# Nanobody mutations against an integron gene cassette protein

Target, an integron gene cassette protein: MGWEYVIGTQEPAVLPDMIQRLAASLTYGSMYSLKQYSEGFILERDDASWPRALEVWLEEASGLEEIADGERYIYCLFHIAGEEGRVWRQQLEGVTSQFPEIFEWFEL

Starting nanobody, numbered sequentially rather than by an antibody scheme: QVQLQESGGGLVQAGGSLRLSCAVSGILFAREVMYWYRQAPGKQRELVAIIDKMRHHAYADSAKGRFTISRDNTKNTVYLQMDNLKPEDTAVYYCNAHDEFGHYWGQGTQVTVSS

Predicted structure:
């Protein structure tokens, strides 16, 4: 499992709703908390020295092979590997797989 | 070794401005996501702003519209321009980075906003 992913789409108008659906799909233990922002979310850890477990952001492409410059996409950065990271990735994939003609995942 | 050094803090009156700097060494700066956090006395450290390796930006809601994060890859430096400062912005401000081996923090710079 890698730790950096891009979710591309040909329908950028759905991306804000998709961010909300991705946030809602996650389950996590009490040592984590979800912090939502206007353009994404962070799954935070209860650890001040290593405060981020997962970041999901709406971004605009520049210099990516997989997404044309200027197009919007979803960026995922996993700070935690192992079983927890794999479960979260599967949960996020479960959301986008409901719309297979709309979304495509790329590992960076 | 990774080093992050903040500067530019100080005492300023409400409505004023400050520009914070974070000089970074020991990591490949142009490829790293950089973060500003702050911590007021008695509060948890909180995210302020993010700039990614492609210069994309995200902000905590409390900072949006008043603060601007930027980076200069030729100087390996991240900046936080803080405008229209309020007493609730009083905190120690930290820059933060990570790589595949860990998360790294600077020592912090104090910002004090008087009413």
């Amino acid at each position: 499992m890698g730790w950096e992913y891009v979710i591309g789409t040909q329908e950028p108008a759905v991306l804000p709703d998709m961010i909300q659906r991705l946030a809602a799909s996650l389950t996590y233990g009490s040592m984590y908390s979800l912090k939502q922002y206007s353009e994404g979310f962070i799954l935070e850890r209860d650890d001040a020295s290593w405060p981020r477990a997962l970041e999901v952001w709406l971004e605009e492409a520049s210099g990516l092979e997989e997404i044309a410059d200027g197009e919007r996409y979803i960026y995922c950065l996993f700070h935690i590997a192992g079983e927890e990271g794999r479960v979260w990735r599967q949960q996020l994939e479960g959301v986008t797989s409901q719309f297979p003609e709309i979304f495509e995942w790329f590992e960076l | 070794q990774v080093q992050l050094q903040e500067s530019g803090g100080g005492l300023v009156q409400a409505g004023g401005s400050l520009r914070l700097s974070c000089a970074v060494s020991g990591i490949l700066f142009a490829r790293e996501v950089m973060y500003w956090y702050r911590q007021a006395p008695g509060k948890q450290r909180e995210l302020v702003a993010i700039i990614d390796k492609m210069r994309h930006h995200a902000y905590a809601d409390s900072a949006k519209g008043r603060f601007t994060i930027s980076r200069d890859n030729t100087k390996n430096t991240v900046y936080l321009q803080m405008d229209n400062l309020k007493p609730e912005d009083t905190a120690v401000y930290y820059c933060n980075a990570h790589d595949e081996f860990g998360h790294y923090w600077g020592q912090g710079t104090q910002v004090t906003v008087s009413s």

All structures and binding outcomes here were predicted by a model; none was measured.

## Trial 1: Y35W, D52S, H98R, E100R

Together, Y35W, D52S, H98R and E100R were a large predicted loss for binding relative to the starting design. In the binder's CDR1, Y35 had packed against target R52 and E55 and hydrogen-bonded to E55, while H98 in CDR3 had rested on target H79. The variant had no reliable pose, so its contacts could not explain the loss.

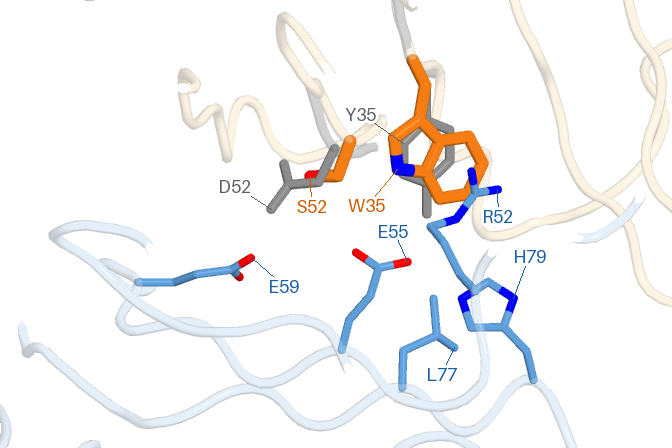
Y35W and D52S laid onto the earlier pose near target R52, E55 and E59, with old side chains gray, new ones orange and target residues blue. The close-ups each come from a single predicted structure, whose polar contacts are dashed; a bond that most other predictions lack is treated as absent in the text.

## Trial 2: Y35P, I50V, M54V, Y59D

The Y35P, I50V, M54V, Y59D variant probably bound far worse, according to the model, which could not place it confidently. Proline removed the binder's Y35 ring and hydroxyl, and valine shortened I50, which had packed on target W57 from CDR2. Either could have contributed.

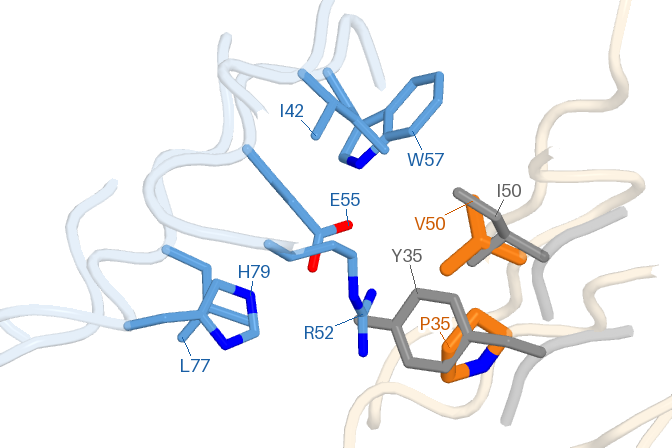
Y35P and I50V with target R52, E55 and W57.

## Trial 3: Y35M, A58L, G102R, H103F

With Y35M, A58L, G102R and H103F, predicted affinity seemed far lower than for the starting design. No dependable pose emerged. Besides losing Y35, the binder gave up the H103 side chain that had hydrogen-bonded to target W50 and H79, and gained bulk at position 58 beside target W57.

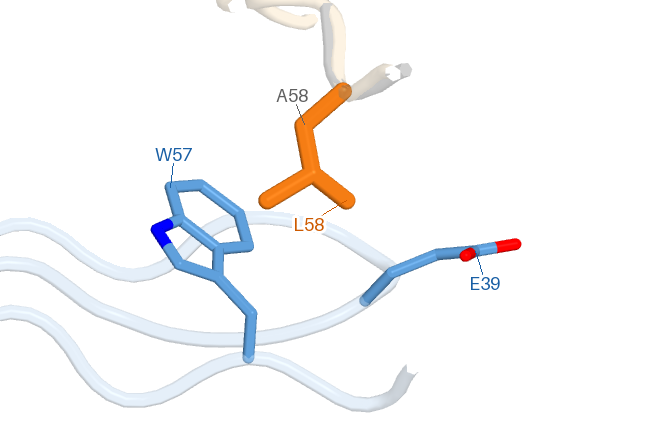
A58L laid onto the earlier pose near target E39 and W57.

## Trial 4: V33I, I50P, M54E, Y59L

The modelled consequence of V33I, I50P, M54E and Y59L was greatly weakened binding. Proline at binder position 50 may have distorted the strand facing target W57, and E54 added negative charge near an acidic surface. Without a trustworthy pose, both explanations remained guesses.

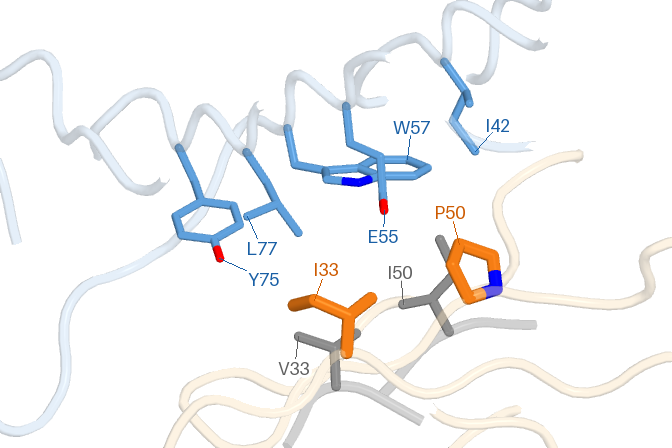
V33I and I50P with target W57, Y75 and L77.

## Trial 5: Y35W

With only Y35W in place, the target was predicted to be engaged far worse than by the starting design. This mutation alone was enough to leave the pose uncertain. Tryptophan is larger than tyrosine and lacks its hydroxyl, which suggested that the site at target R52 and E55 depended on tyrosine's particular shape and hydrogen bond.

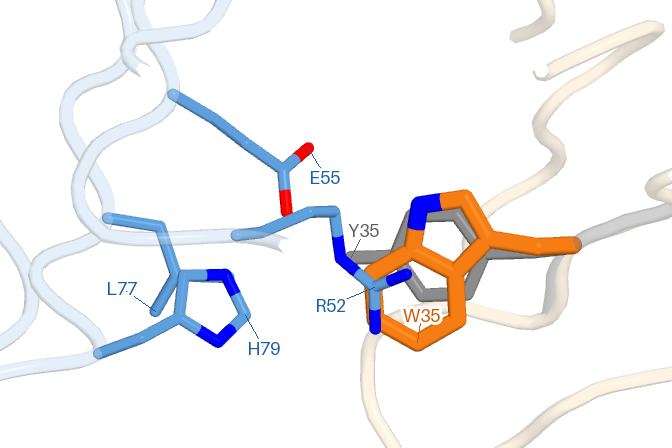
Y35W laid onto the earlier pose near target R52 and E55.

## Trial 6: D52R, K53I, M54R, R55G

Judged against the starting design, the predicted hold of the D52R, K53I, M54R, R55G variant was firmer. In CDR2, binder D52 had sat close to the like-charged target E59. Arginine there formed salt bridges with target E4 and E59, and packed against and hydrogen-bonded to target Y75. Binder I53 lost the lysine's salt bridge to target E4, R54 hydrogen-bonded to the target G63 backbone, and position 55 still made no lasting contact.

Turning repulsion into attraction was a plausible cause, though D52R was never tried alone. All four mutations were carried forward.

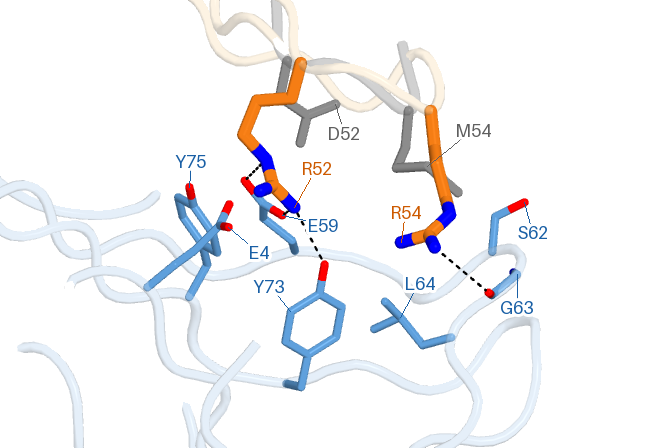
D52R and M54R with target E4, E59, G63 and Y75.

## Trial 7: H98F

H98F was a predicted gain for binding over the best design so far. The binder's histidine had packed only on target H79, whereas phenylalanine also reached target W3 and L77. A larger, nonpolar ring apparently suited this largely hydrophobic patch, even though binder R54 and H103 each lost a hydrogen bond. H98F was kept.

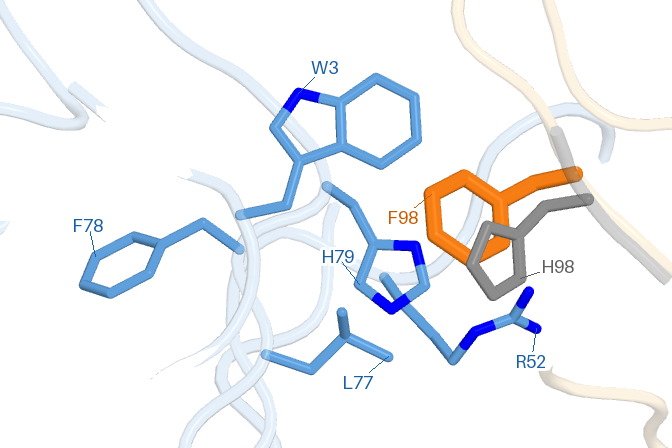
H98F with target W3, L77 and H79.

## Trial 8: E32N, Y35S, R52S, G102N

The E32N, Y35S, R52S, G102N variant was predicted to bind far worse than the best design so far. Binder S35 hydrogen-bonded to target R52 but lost the tyrosine's contacts with target E55. Binder S52 still touched target Y75 but could not form the salt bridge to E59. Removing binder E32's negative charge near target E4 evidently did not compensate.

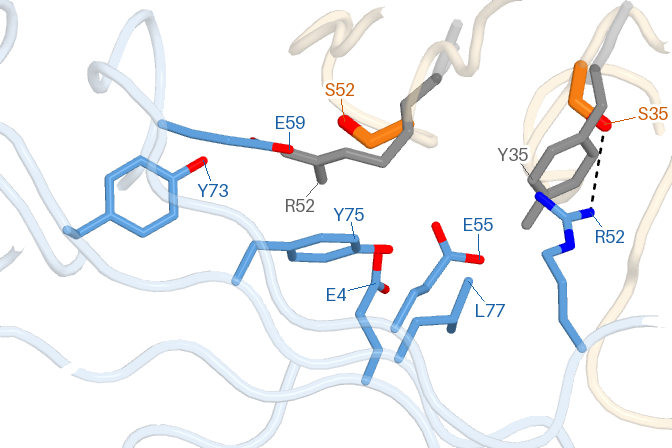
R52S and Y35S with target R52, E55, E59 and Y75.

## Trial 9: V33A, Y35T, R52Y, G102L

Computed affinity appeared far lower with V33A, Y35T, R52Y and G102L. Binder Y52 took over the hydrogen bond to target E55, and T35 bonded to target R52 instead. However, the pose shifted, the salt bridge to target E59 disappeared, and binder N96 lost its hydrogen bond to target R52. The new contacts seemed a poor substitute for the original arrangement.

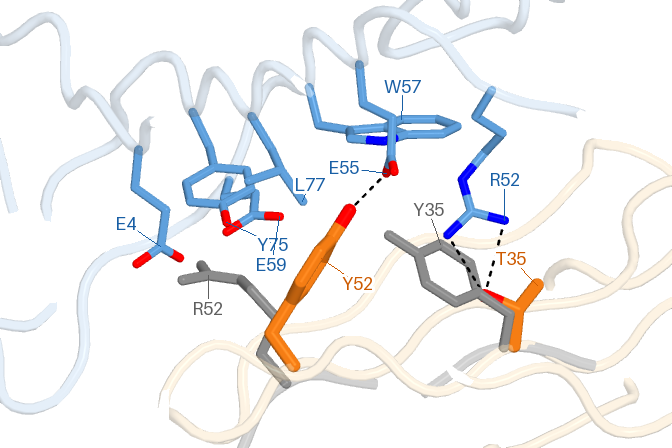
R52Y and Y35T with target R52, E55 and E59.

## Trial 10: R31L, V33I, R52Y, D99S

R31L, V33I, R52Y and D99S resulted in weakened predicted binding. Binder Y52 hydrogen-bonded to target E55 and W57, and I33 packed on target L77, but the salt bridge to target E59 was gone, as were binder H103's hydrogen bonds. The loss was milder than in trial 9, perhaps because binder Y35 remained.

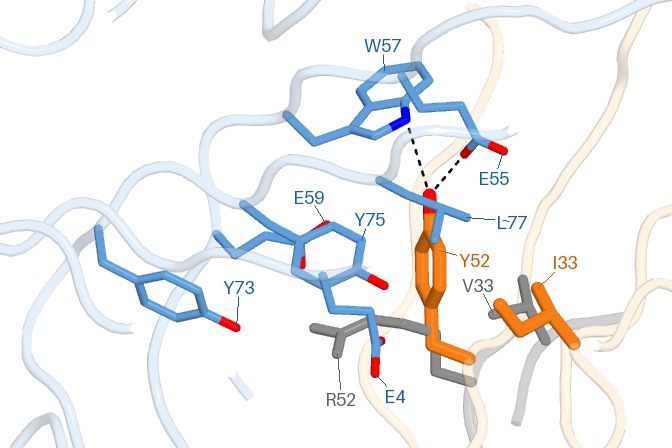
R52Y and V33I with target E55, W57, E59 and L77.

## Trial 11: Y35Q, R52K, D99N, E100K

With Y35Q, R52K, D99N and E100K, the modelled binder engaged the target far worse than the best design so far. No reliable pose was found. Lysine preserved the charge at binder position 52, but Y35 was replaced at the same time, so the trial could not show whether lysine would do in place of arginine.

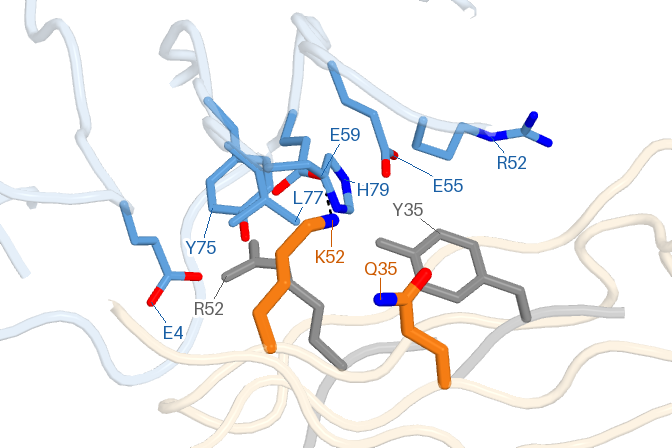
R52K and Y35Q with target R52, E55 and E59.

## Trial 12: E32H, V33L, R52V, H103N

Against the best design so far, the E32H, V33L, R52V, H103N variant had a much looser predicted hold. Binder V52 touched target E59 with no charge to pair with it. Binder N103 hydrogen-bonded to target R52 and the S49 backbone but lost the histidine's contacts with target H79. Either loss could have mattered, even with binder Y35 intact.

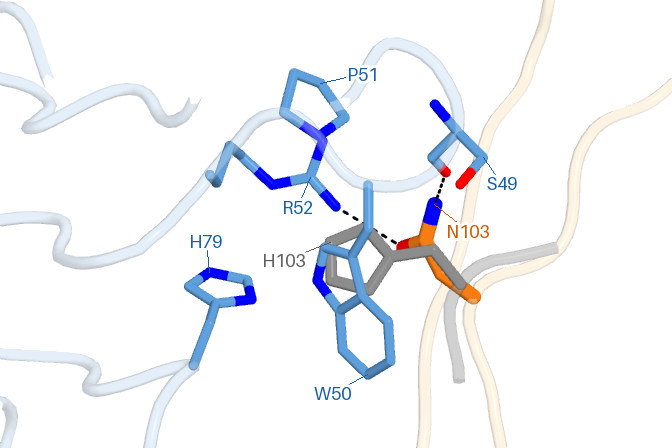
H103N with target S49, W50, R52 and H79.

## Trial 13: H103Y

H103Y was binding-neutral in the prediction. Like histidine, the binder's tyrosine packed on target W50, R52 and H79 and hydrogen-bonded to H79. It added packing on target P51 and traded a hydrogen bond with W50 for one with R52. The exchange appeared even and was not adopted at this point.

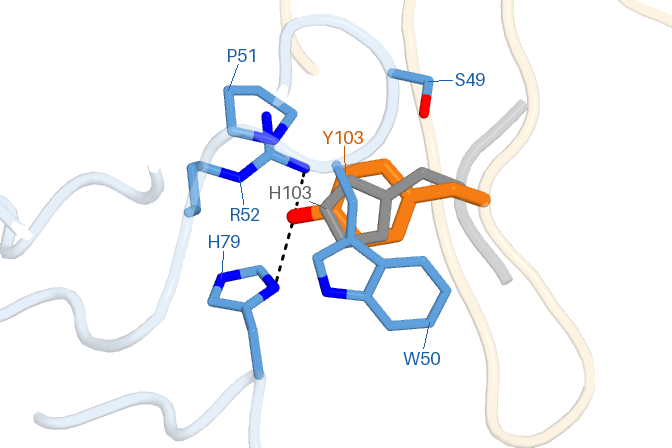
H103Y with target W50, P51, R52 and H79.

## Trial 14: R31Y, I50T, F98N, G102Y

The R31Y, I50T, F98N, G102Y variant probably bound worse, by the model's estimate. Binder N98 hydrogen-bonded to target R52 but gave up the packing on target W3, L77 and H79, consistent with that patch favoring a large ring. Binder T50 still met target W57, while the two new tyrosines made little or no contact.

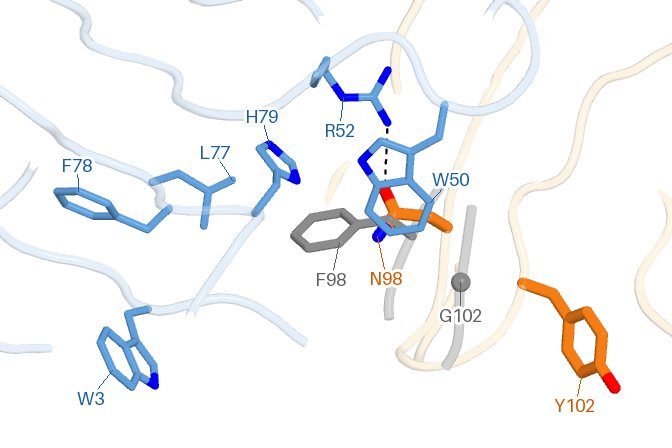
F98N and G102Y with target W3, W50, R52, L77 and H79.

## Trial 15: E32A, Y35F, I50L, F98M

With E32A, Y35F, I50L and F98M, expected affinity seemed far below that of the best design so far. The pose was again uncertain. Phenylalanine kept the ring at binder position 35 but lacked the hydroxyl for target E55. That hinted at the hydroxyl's importance, although the mutations at binder positions 50 and 98 also altered packing side chains.

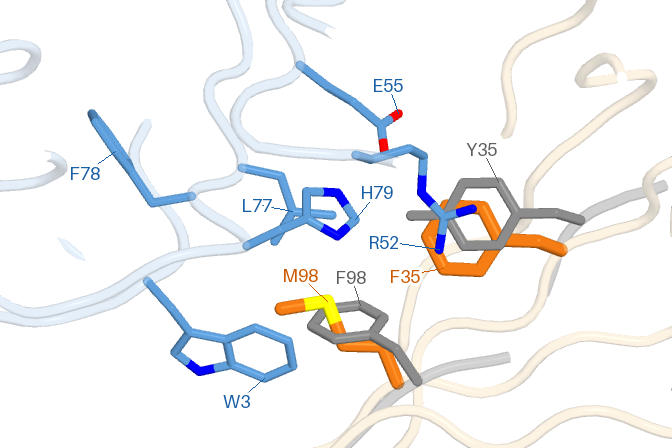
F98M and Y35F with target W3, E55, L77 and H79.

## Trial 16: V33A, H56A, A58S, E100D

The computed consequence of V33A, H56A, A58S and E100D was preserved binding. Binder A56 and S58 still packed on target E59 and W57, respectively, while A33 and D100 made no lasting contact. Binder R52 gained a salt bridge to target E55, perhaps offsetting hydrogen bonds lost by binder K64 and H103. The variant was not kept.

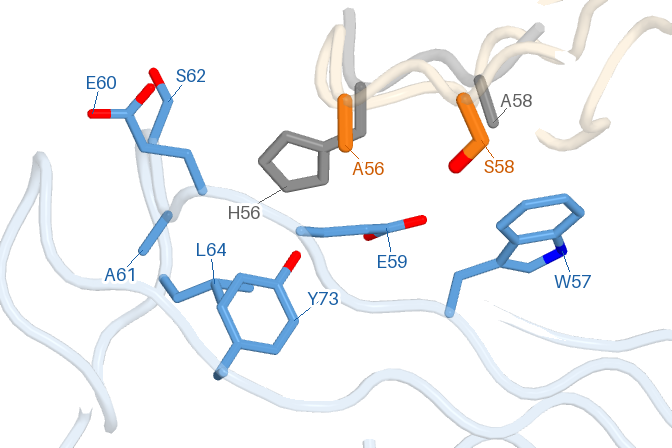
H56A and A58S with target W57, E59 and E60.

## Trial 17: V33A, H57T, A58S, H103Y

With V33A, H57T, A58S and H103Y in place, the target was predicted to be engaged better than by the best design so far. Binder Y103 packed along target S49, W50, P51 and R52 and kept the hydrogen bond to H79. Binder S58 stayed against target W57, and R54 gained a salt bridge to target E4. Neither A33 nor T57 held a contact.

H103Y alone had been neutral, as had the set containing V33A and A58S, so no single mutation could be credited. All four were carried forward.

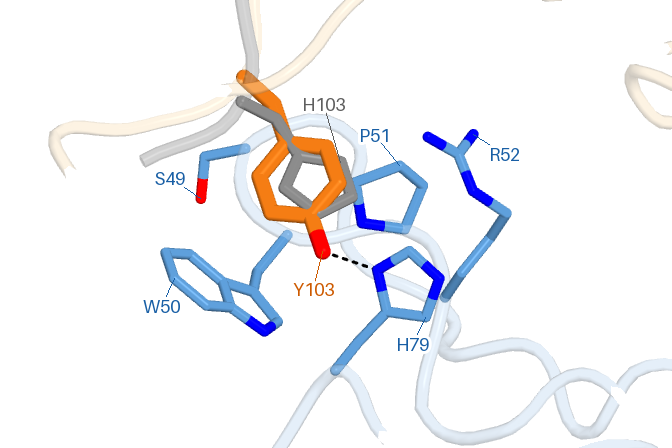
H103Y with target S49, W50, P51, R52 and H79.

## Trial 18: H56A

Compared with the best design so far, the H56A variant's predicted hold was neither firmer nor looser. The binder's alanine still touched target E59 but lost the hydrogen bond to the target E60 backbone, while binder R52 gained a salt bridge to target E55. The histidine appeared dispensable, but it stayed.

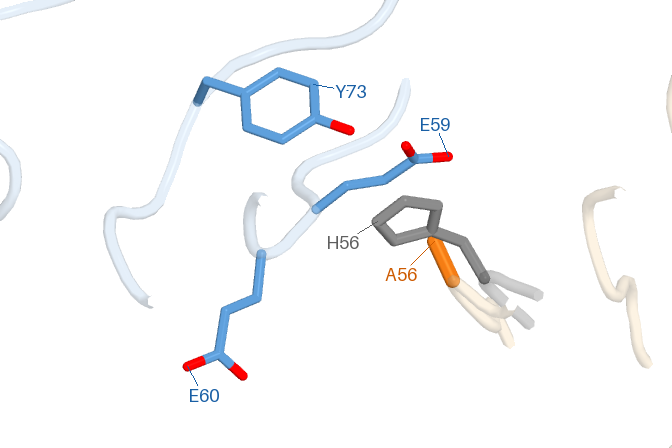
H56A with target E59 and E60.

## Trial 19: F98W

F98W was neutral for predicted binding. In the best design so far, binder F98 packed steadily only on target H79, and tryptophan added target W3, W50 and L77. Binder W105, however, lost its packing on target P51. The broader contact brought no clear benefit, and F98 was retained.

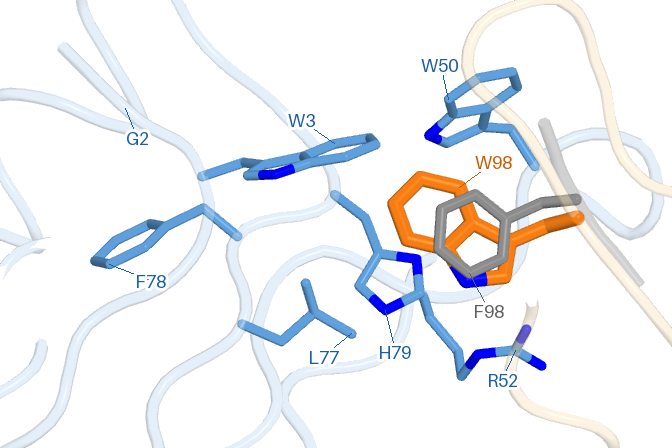
F98W with target W3, W50, L77 and H79.

## The resulting design

The best design overall came from trial 17 and carried V33A, D52R, K53I, M54R, R55G, H57T, A58S, H98F and H103Y. It had a confidently modelled interface and was predicted to bind far better than the starting nanobody.

Final sequence: QVQLQESGGGLVQAGGSLRLSCAVSGILFAREAMYWYRQAPGKQRELVAIIRIRGHTSYADSAKGRFTISRDNTKNTVYLQMDNLKPEDTAVYYCNAFDEFGYYWGQGTQVTVSS

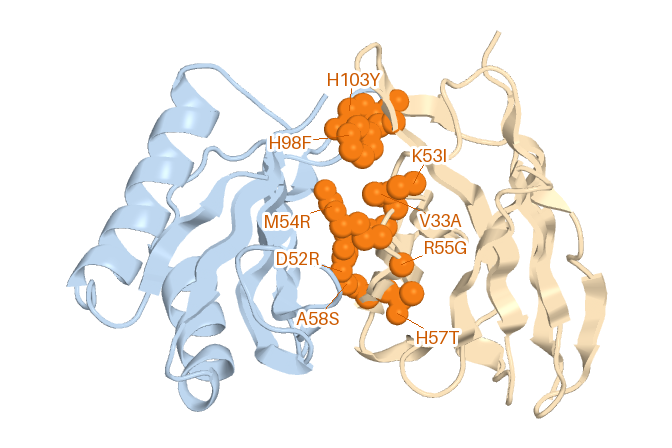
The final complex, with the target pale blue, the binder pale orange and side chains that differ from the start as orange spheres.

## What the target wanted from a binder

The predictions favored tyrosine at binder position 35, packed against target R52 and hydrogen-bonded to target E55. Every variant that replaced it fared far worse, though only Y35W was tried alone. They also favored positive charge facing the target's acidic residues, with binder R52 paired with target E59 and binder R54 with target E4. Every set that removed binder R52 lost ground.

In CDR3, the predictions favored phenylalanine or tryptophan at position 98, beside target H79, and a hydrogen-bonding ring, histidine or tyrosine, at 103 against target W50 and H79. Binder I50 and a small residue at 58 covered target W57. Binder Y37 and N96 hydrogen-bonded to target R52 and were never varied, while position 56 tolerated alanine.

The changes to avoid, on these predictions, were replacing Y35 and, less certainly, putting an acidic or neutral residue at 52, a small polar residue at 98 or proline at 50.